# Nanobody substitutions at a strand and helix of a RimI-like acetylase

An arginine on one helix of a bacterial RimI-like enzyme, annotated as a ribosomal protein S18 acetylase, marked the site studied here. Small side chains lined the helix below it, and the enzyme's N-terminal strand ran alongside. The binder was a nanobody, numbered sequentially along its chain. Every structure and every statement about binding came from computation, not measurement.

Target sequence: MTTLHLLTPADLPTMRAMMALFGRVFDEPETFGAAPPSDAWLAQLLARDTFVALAAVRDGAVVGGLAGYILPKYEQARSEGYIYDLAVDAEHRRQGIATSLIAAMTREARARGAWVVFVQADHGDDPAIALYTGLGTREDVLHFDIPVG

Starting nanobody: QVQLVESGGGLVQAGGSLRLSCAASERNLSIIQRGWFRQAPGKEREFVAAILRFGDGTDYADSVKGRFTISRDNNKNTISLQMNSLKPEDTAVYYCAALELPLEGNIYIITYHWGQGTQVTVSS

Predicted starting complex, target first:
Amino acid sequence: MTTLHLLTPADLPTMRAMMALFGRVFDEPETFGAAPPSDAWLAQLLARDTFVALAAVRDGAVVGGLAGYILPKYEQARSEGYIYDLAVDAEHRRQGIATSLIAAMTREARARGAWVVFVQADHGDDPAIALYTGLGTREDVLHFDIPVG
Amino acid sequence: QVQLVESGGGLVQAGGSLRLSCAASERNLSIIQRGWFRQAPGKEREFVAAILRFGDGTDYADSVKGRFTISRDNNKNTISLQMNSLKPEDTAVYYCAALELPLEGNIYIITYHWGQGTQVTVSS
Repeated sequence: MTTLHLLTPADLPTMRAMMALFGRVFDEPETFGAAPPSDAWLAQLLARDTFVALAAVRDGAVVGGLAGYILPKYEQARSEGYIYDLAVDAEHRRQGIATSLIAAMTREARARGAWVVFVQADHGDDPAIALYTGLGTREDVLHFDIPVG
Repeated sequence: QVQLVESGGGLVQAGGSLRLSCAASERNLSIIQRGWFRQAPGKEREFVAAILRFGDGTDYADSVKGRFTISRDNNKNTISLQMNSLKPEDTAVYYCAALELPLEGNIYIITYHWGQGTQVTVSS
């Protein structure tokens, strides 16, 4: 049985397990592990209505996860949901976990005032592109990192 | 509890067509996806096609793309699978599936519901 847990400040061990999973699946161990934030930092983040962390748990282990944001908008009194990271362990794919994480995120985003949830995929990430194509409407955009100094 | 009933299976010659239907016992707002899986003798159950509860999103196994079409009928509690250009390797028991995601507290529970299956046999 696989369950999705909406993480709270009481769930720091699960949050850290999900971060470790992201590091493994994305092959980014330095991003997700070299300078881990404090318990206080994570607890504050998890307490915010604008941050959503969903961990997929099976047999006591985190096998997938989603981290996202709720972005209040200024042009109308509404929000948008943003899926920032989504990963499922390779041995647990094709079991509906990724689709369920996205569905849970859309429900959480709607409850928090969002009218849409958006997500990005890299060119060449065919599995992510196929998944998102089945769930939503594709738009092609350019992404830029502008250093802040 | 959601109950799923398949119909439309049978025997057909290679190159032929069949249309499977799956009725659900009730409308369930926690269902996020419906679809079809199949299991040939001595093989594991494999994904065939899925359709999202909302929108037009569909997904297909590579082995059936271009030949099979999943759809909702005018009856919104029924999905269908149109199977064209059938091959002997499509022979299997076809199972209707519904993916439910009920919420209890802060926990979503991933739940699959299955029909009893309908036999599709494609003769050469």

In the starting model, the nanobody's CDR3 loop paired with the target's strand through backbone hydrogen bonds to Thr2, Leu4 and Leu6. CDR1 and CDR3 both met the helix bearing that arginine, Arg107, while CDR2 and the framework reached the target's Arg94. Each design was built on the baseline, the best sequence up to that point, and compared with it.

## L99H

With L99H in CDR3, the nanobody was predicted to bind worse, and the baseline stood. Its leucine had rested against the target's Gly96, whereas histidine lay against Ser100 and hydrogen-bonded to it. Glycine has no side chain and leaves room for a close nonpolar neighbour, and the new bond may not have repaid the loss of that fit.

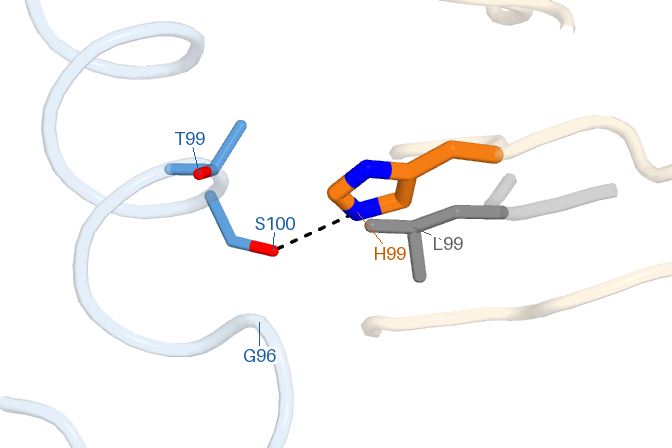
L99H beside the target's Gly96, Thr99 and Ser100, with the old side chain in gray, the new one in orange and target residues in blue. Dashes in these pictures mark polar contacts in a single prediction; the discussion ignores those that don't recur across predictions.

## L29D + I107V

The pair L29D + I107V came out ahead in the prediction and became the baseline. In CDR1, residue 29 only grazed the target's Arg107, as either leucine or aspartate. In CDR3, valine kept the isoleucine's contacts with the target's Thr3 and His5. Aspartate might complement the arginine's charge, and valine suits an extended strand, but the unchanged contacts explained little and neither substitution could be credited alone.

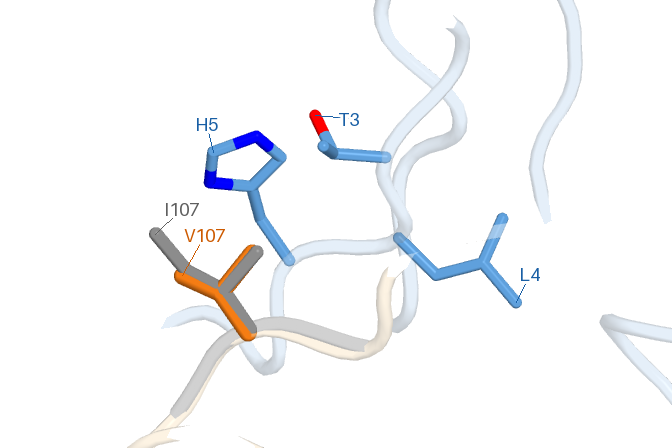
I107V with the target's Thr3, Leu4 and His5.

## N106L

Predicted affinity was essentially unchanged by N106L in CDR3, which was not kept. Leucine preserved the backbone hydrogen bond to the target's Leu6 and added nonpolar contact with that residue. The position seemed to contribute mainly through its backbone.

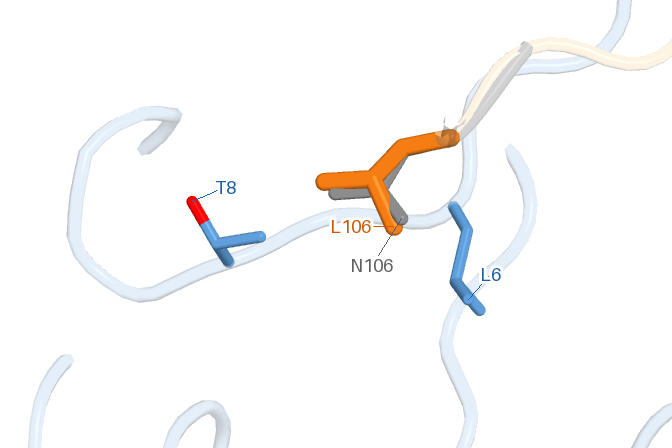
N106L with the target's Leu6 and Thr8.

## L52Q

L52Q, in CDR2, came out level with the baseline in the prediction and was set aside. Glutamine lay against the target's Leu135 just as leucine had, suggesting that this contact did not require a fully nonpolar partner.

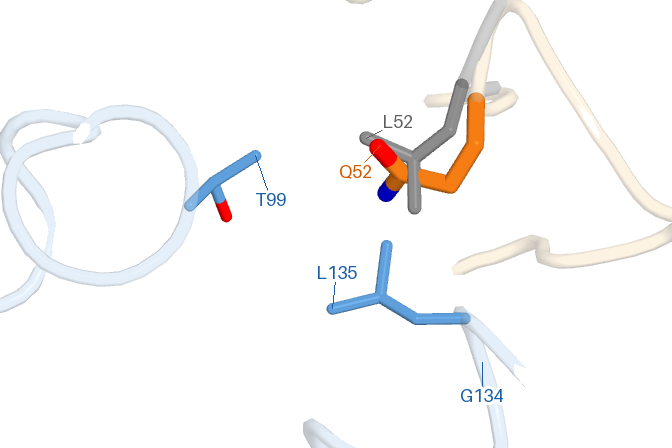
L52Q with the target's Thr99, Gly134 and Leu135.

## L101D

Predicted affinity decreased sharply with L101D in CDR3, and the substitution was dropped. Leucine had sat among the target's Leu4, Ser100, Ala103 and Ala104, with its backbone hydrogen-bonded to Arg107. With aspartate, no reliable bound arrangement emerged. Burying a charge against this largely nonpolar patch was probably too costly, even with an arginine nearby.

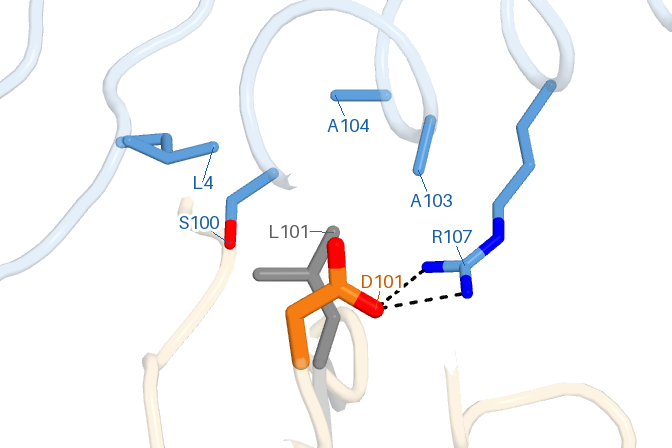
L101D with the target's Leu4, Ser100, Ala103, Ala104 and Arg107.

## I110M

The design carrying I110M in CDR3 was predicted to bind better and replaced the baseline. Methionine retained the backbone hydrogen bond to the target's Thr2 and the contacts with Thr2, Leu4, Ile97 and Ser100, and it also reached Gly96. Its longer, flexible side chain may have fitted the space between strand and helix more fully. Elsewhere, the nanobody's Gln33 gained a hydrogen bond to the target's Thr99, its Leu52 met that same threonine, and its Tyr60 backbone bonded to Arg94.

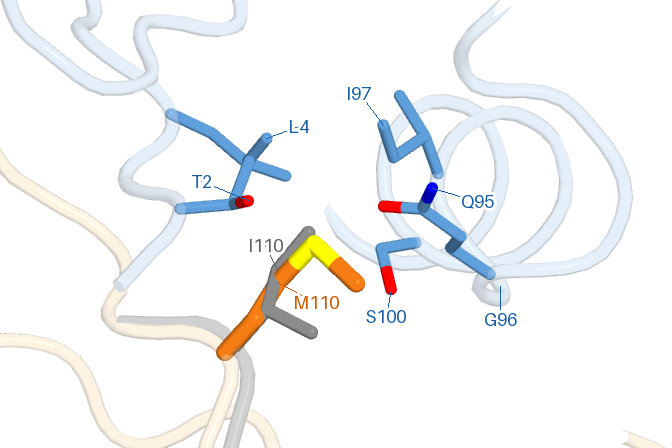
I110M with the target's Thr2, Leu4, Gln95, Gly96, Ile97 and Ser100.

## S30N

S30N in CDR1 made no appreciable difference to predicted affinity and was not retained. Serine and asparagine both merely brushed the target's Arg107, so the larger polar group apparently found little to engage.

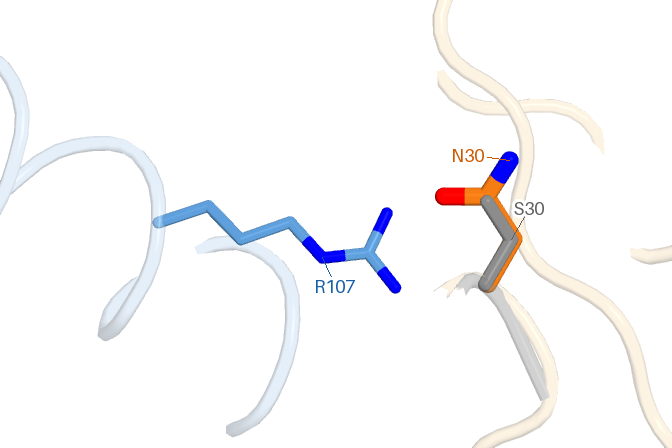
S30N with the target's Arg107.

## D59Y

With D59Y in CDR2, the nanobody was predicted to bind about as well as the baseline, which stayed in place. Aspartate had formed a salt bridge with the target's Arg94. Tyrosine instead leaned on the target's Leu131 and hydrogen-bonded to its backbone. The nanobody's Gln33 and Leu52 lost their hold on Thr99, and its Phe47 left Arg94. The new contacts may have offset these losses, or the lost ones may have mattered little.

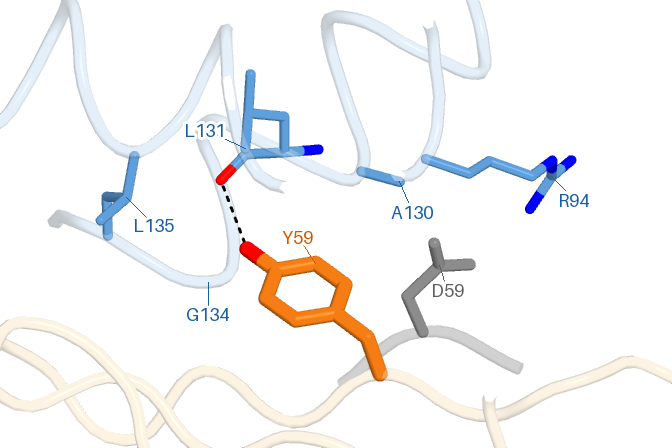
D59Y with the target's Arg94, Ala130, Leu131, Gly134 and Leu135.

## S30H

The prediction placed S30H on a par with the baseline, and serine was kept. Histidine gave up even the marginal contact with the target's Arg107. Like the asparagine result, this suggested that the CDR1 position lay at the fringe of the interface.

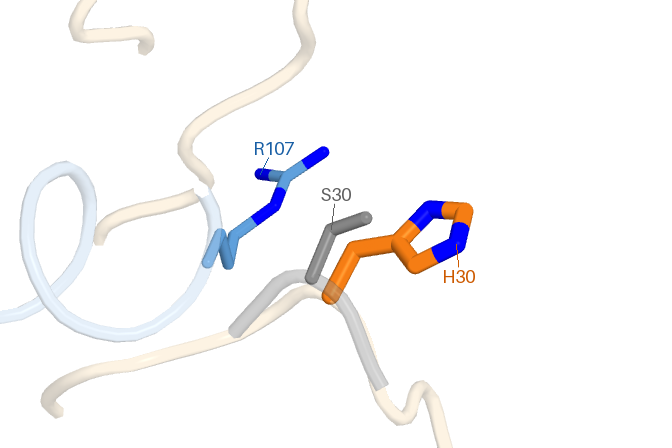
S30H with the target's Arg107.

## N106V + Y108V

Combining N106V + Y108V in CDR3 gave a design that came out behind in the prediction and was discarded. Both valines kept their backbone hydrogen bonds to the target's strand, and the nanobody's Pro102 gained one to Arg107. Tyrosine, however, had spanned the target's Leu4, Leu54, Ala104 and Glu108 and hydrogen-bonded to the glutamate, whereas valine reached only Leu4. Losing the ring and hydroxyl was the likelier cause, although neither substitution was tested alone.

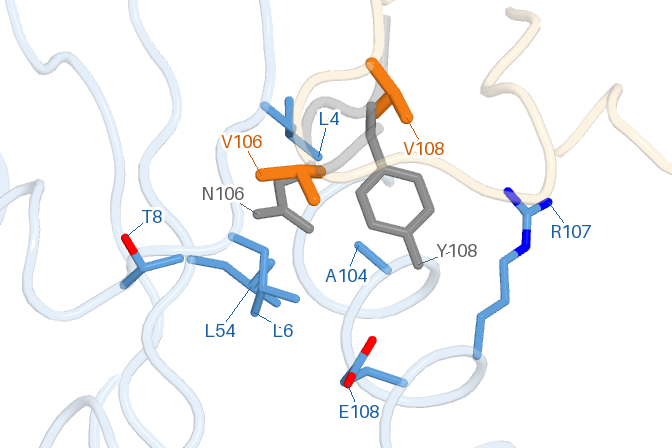
N106V + Y108V with the target's Leu4, Leu6, Thr8, Leu54, Ala104, Arg107 and Glu108.

## L52I

Predicted affinity held steady with L52I in CDR2, and the baseline was unchanged. Isoleucine touched the target's Thr99 and Leu135, as leucine did. The nanobody's Gln33 lost its hydrogen bond to Thr99, while its Lys65 no longer sat near the like-charged Arg94. As with glutamine, position 52 appeared tolerant of a similarly sized replacement.

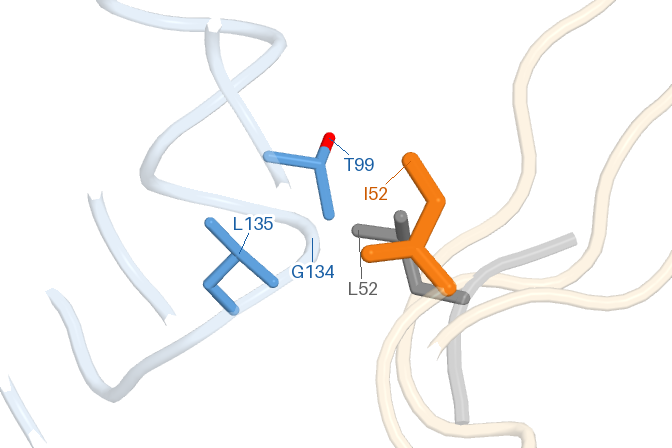
L52I with the target's Thr99, Gly134 and Leu135.

## D59E + L101S

The D59E + L101S design was predicted to bind far worse and was not carried forward. In CDR2, glutamate lost the salt bridge to the target's Arg94 and found no lasting partner. In CDR3, serine kept the backbone bond to Arg107 but none of leucine's packing against Leu4, Ser100 and Ala104. The nanobody's Ile32 and Gln33 also parted from Thr99, and its Phe47 from Arg94. New contacts from its Asn106 to the Leu6 backbone and from its Tyr108 to Arg107 did not compensate. The earlier single substitutions pointed to position 101 as the more probable cause, but this pair could not establish that.

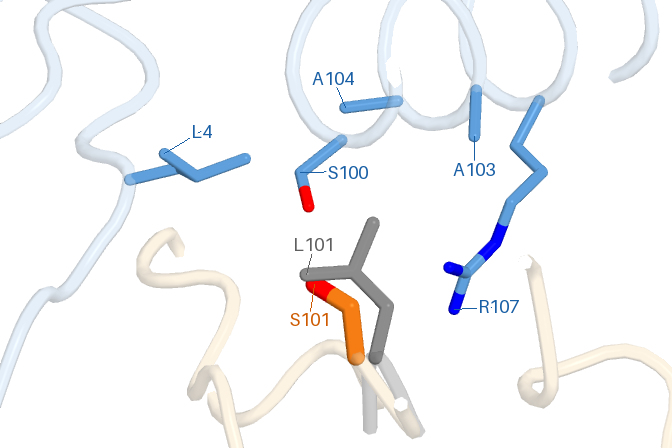
L101S with the target's Leu4, Ser100, Ala103, Ala104 and Arg107.

## I32V

I32V in CDR1 came out neither ahead nor behind in the prediction and was not adopted. The shorter valine still met the target's Thr99 and Ala103 but no longer reached Ser100, a contact that seemed dispensable from this position.

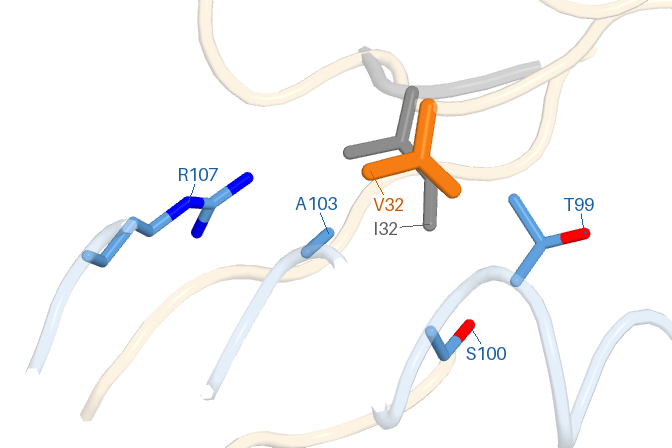
I32V with the target's Thr99, Ser100, Ala103 and Arg107.

## L99D

Predicted affinity decreased with L99D in CDR3, so leucine remained. Aspartate abandoned the target's Gly96 and made no persistent contact in its place. The nanobody's Tyr108 gained contact with Arg107, but its Ile32 and Gln33 lost Thr99 and its Phe47 lost Arg94. Together with the histidine result, this suggested a preference for a nonpolar side chain over the glycine.

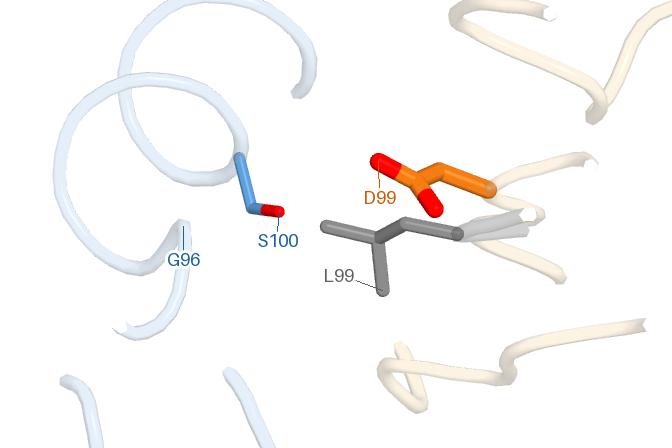
L99D with the target's Gly96 and Ser100.

## P102T

With P102T in CDR3, the nanobody came out ahead in the prediction, and this design became the baseline. Proline had made no consistent contact, and threonine only skimmed the target's Arg107. The neighbouring Leu101 gained contact with the target's Ala103 and lost it with Leu4, while the nanobody's Ile109 left Thr3. Removing proline's backbone constraint may have let the loop settle differently, but the contacts gave no clear explanation.

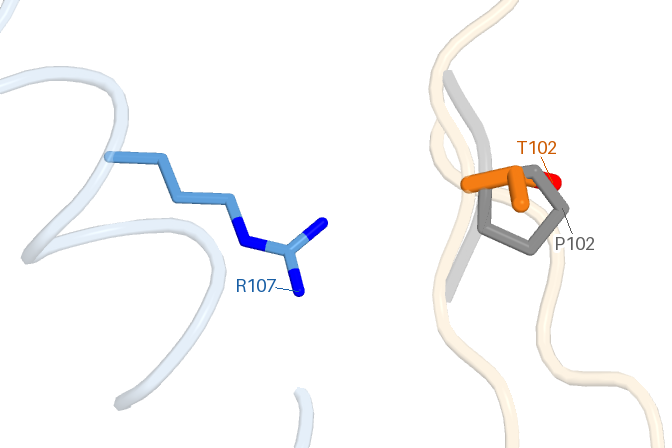
P102T with the target's Arg107.

## The resulting design and what the site favored

The best design carried L29D + P102T + I107V + I110M. It was predicted to bind far better than the starting nanobody, and its interface was modelled with confidence.

Final nanobody: QVQLVESGGGLVQAGGSLRLSCAASERNDSIIQRGWFRQAPGKEREFVAAILRFGDGTDYADSVKGRFTISRDNNKNTISLQMNSLKPEDTAVYYCAALELTLEGNVYIMTYHWGQGTQVTVSS

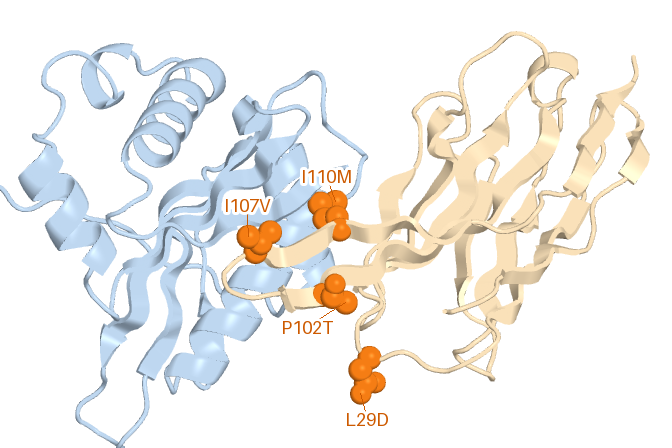
The whole final complex, with the target in pale blue, the nanobody in pale orange and the side chains that differ from the start as orange spheres.

The predictions favored a CDR3 that paired with the target's strand through the backbones of residues 106, 108 and 110 while covering the adjacent helix with largely nonpolar side chains. The preferred nanobody residues were leucine at 101 over the target's Ala103 and Ala104, leucine at 99 over Gly96, and methionine at 110 between strand and helix. Tyrosine at 108, reaching Leu54 and bonding to Glu108, probably also carried the interface. Threonine was favored over proline at 102, and Asp29 and Val107 were supported only as a pair.

Nanobody positions 30, 32, 52 and 106 tolerated the single substitutions tried, and the salt bridge from Asp59 could be traded for a tyrosine's contacts. The predictions argued against charged or polar side chains at 99 and 101 and, less directly, against shrinking residue 108.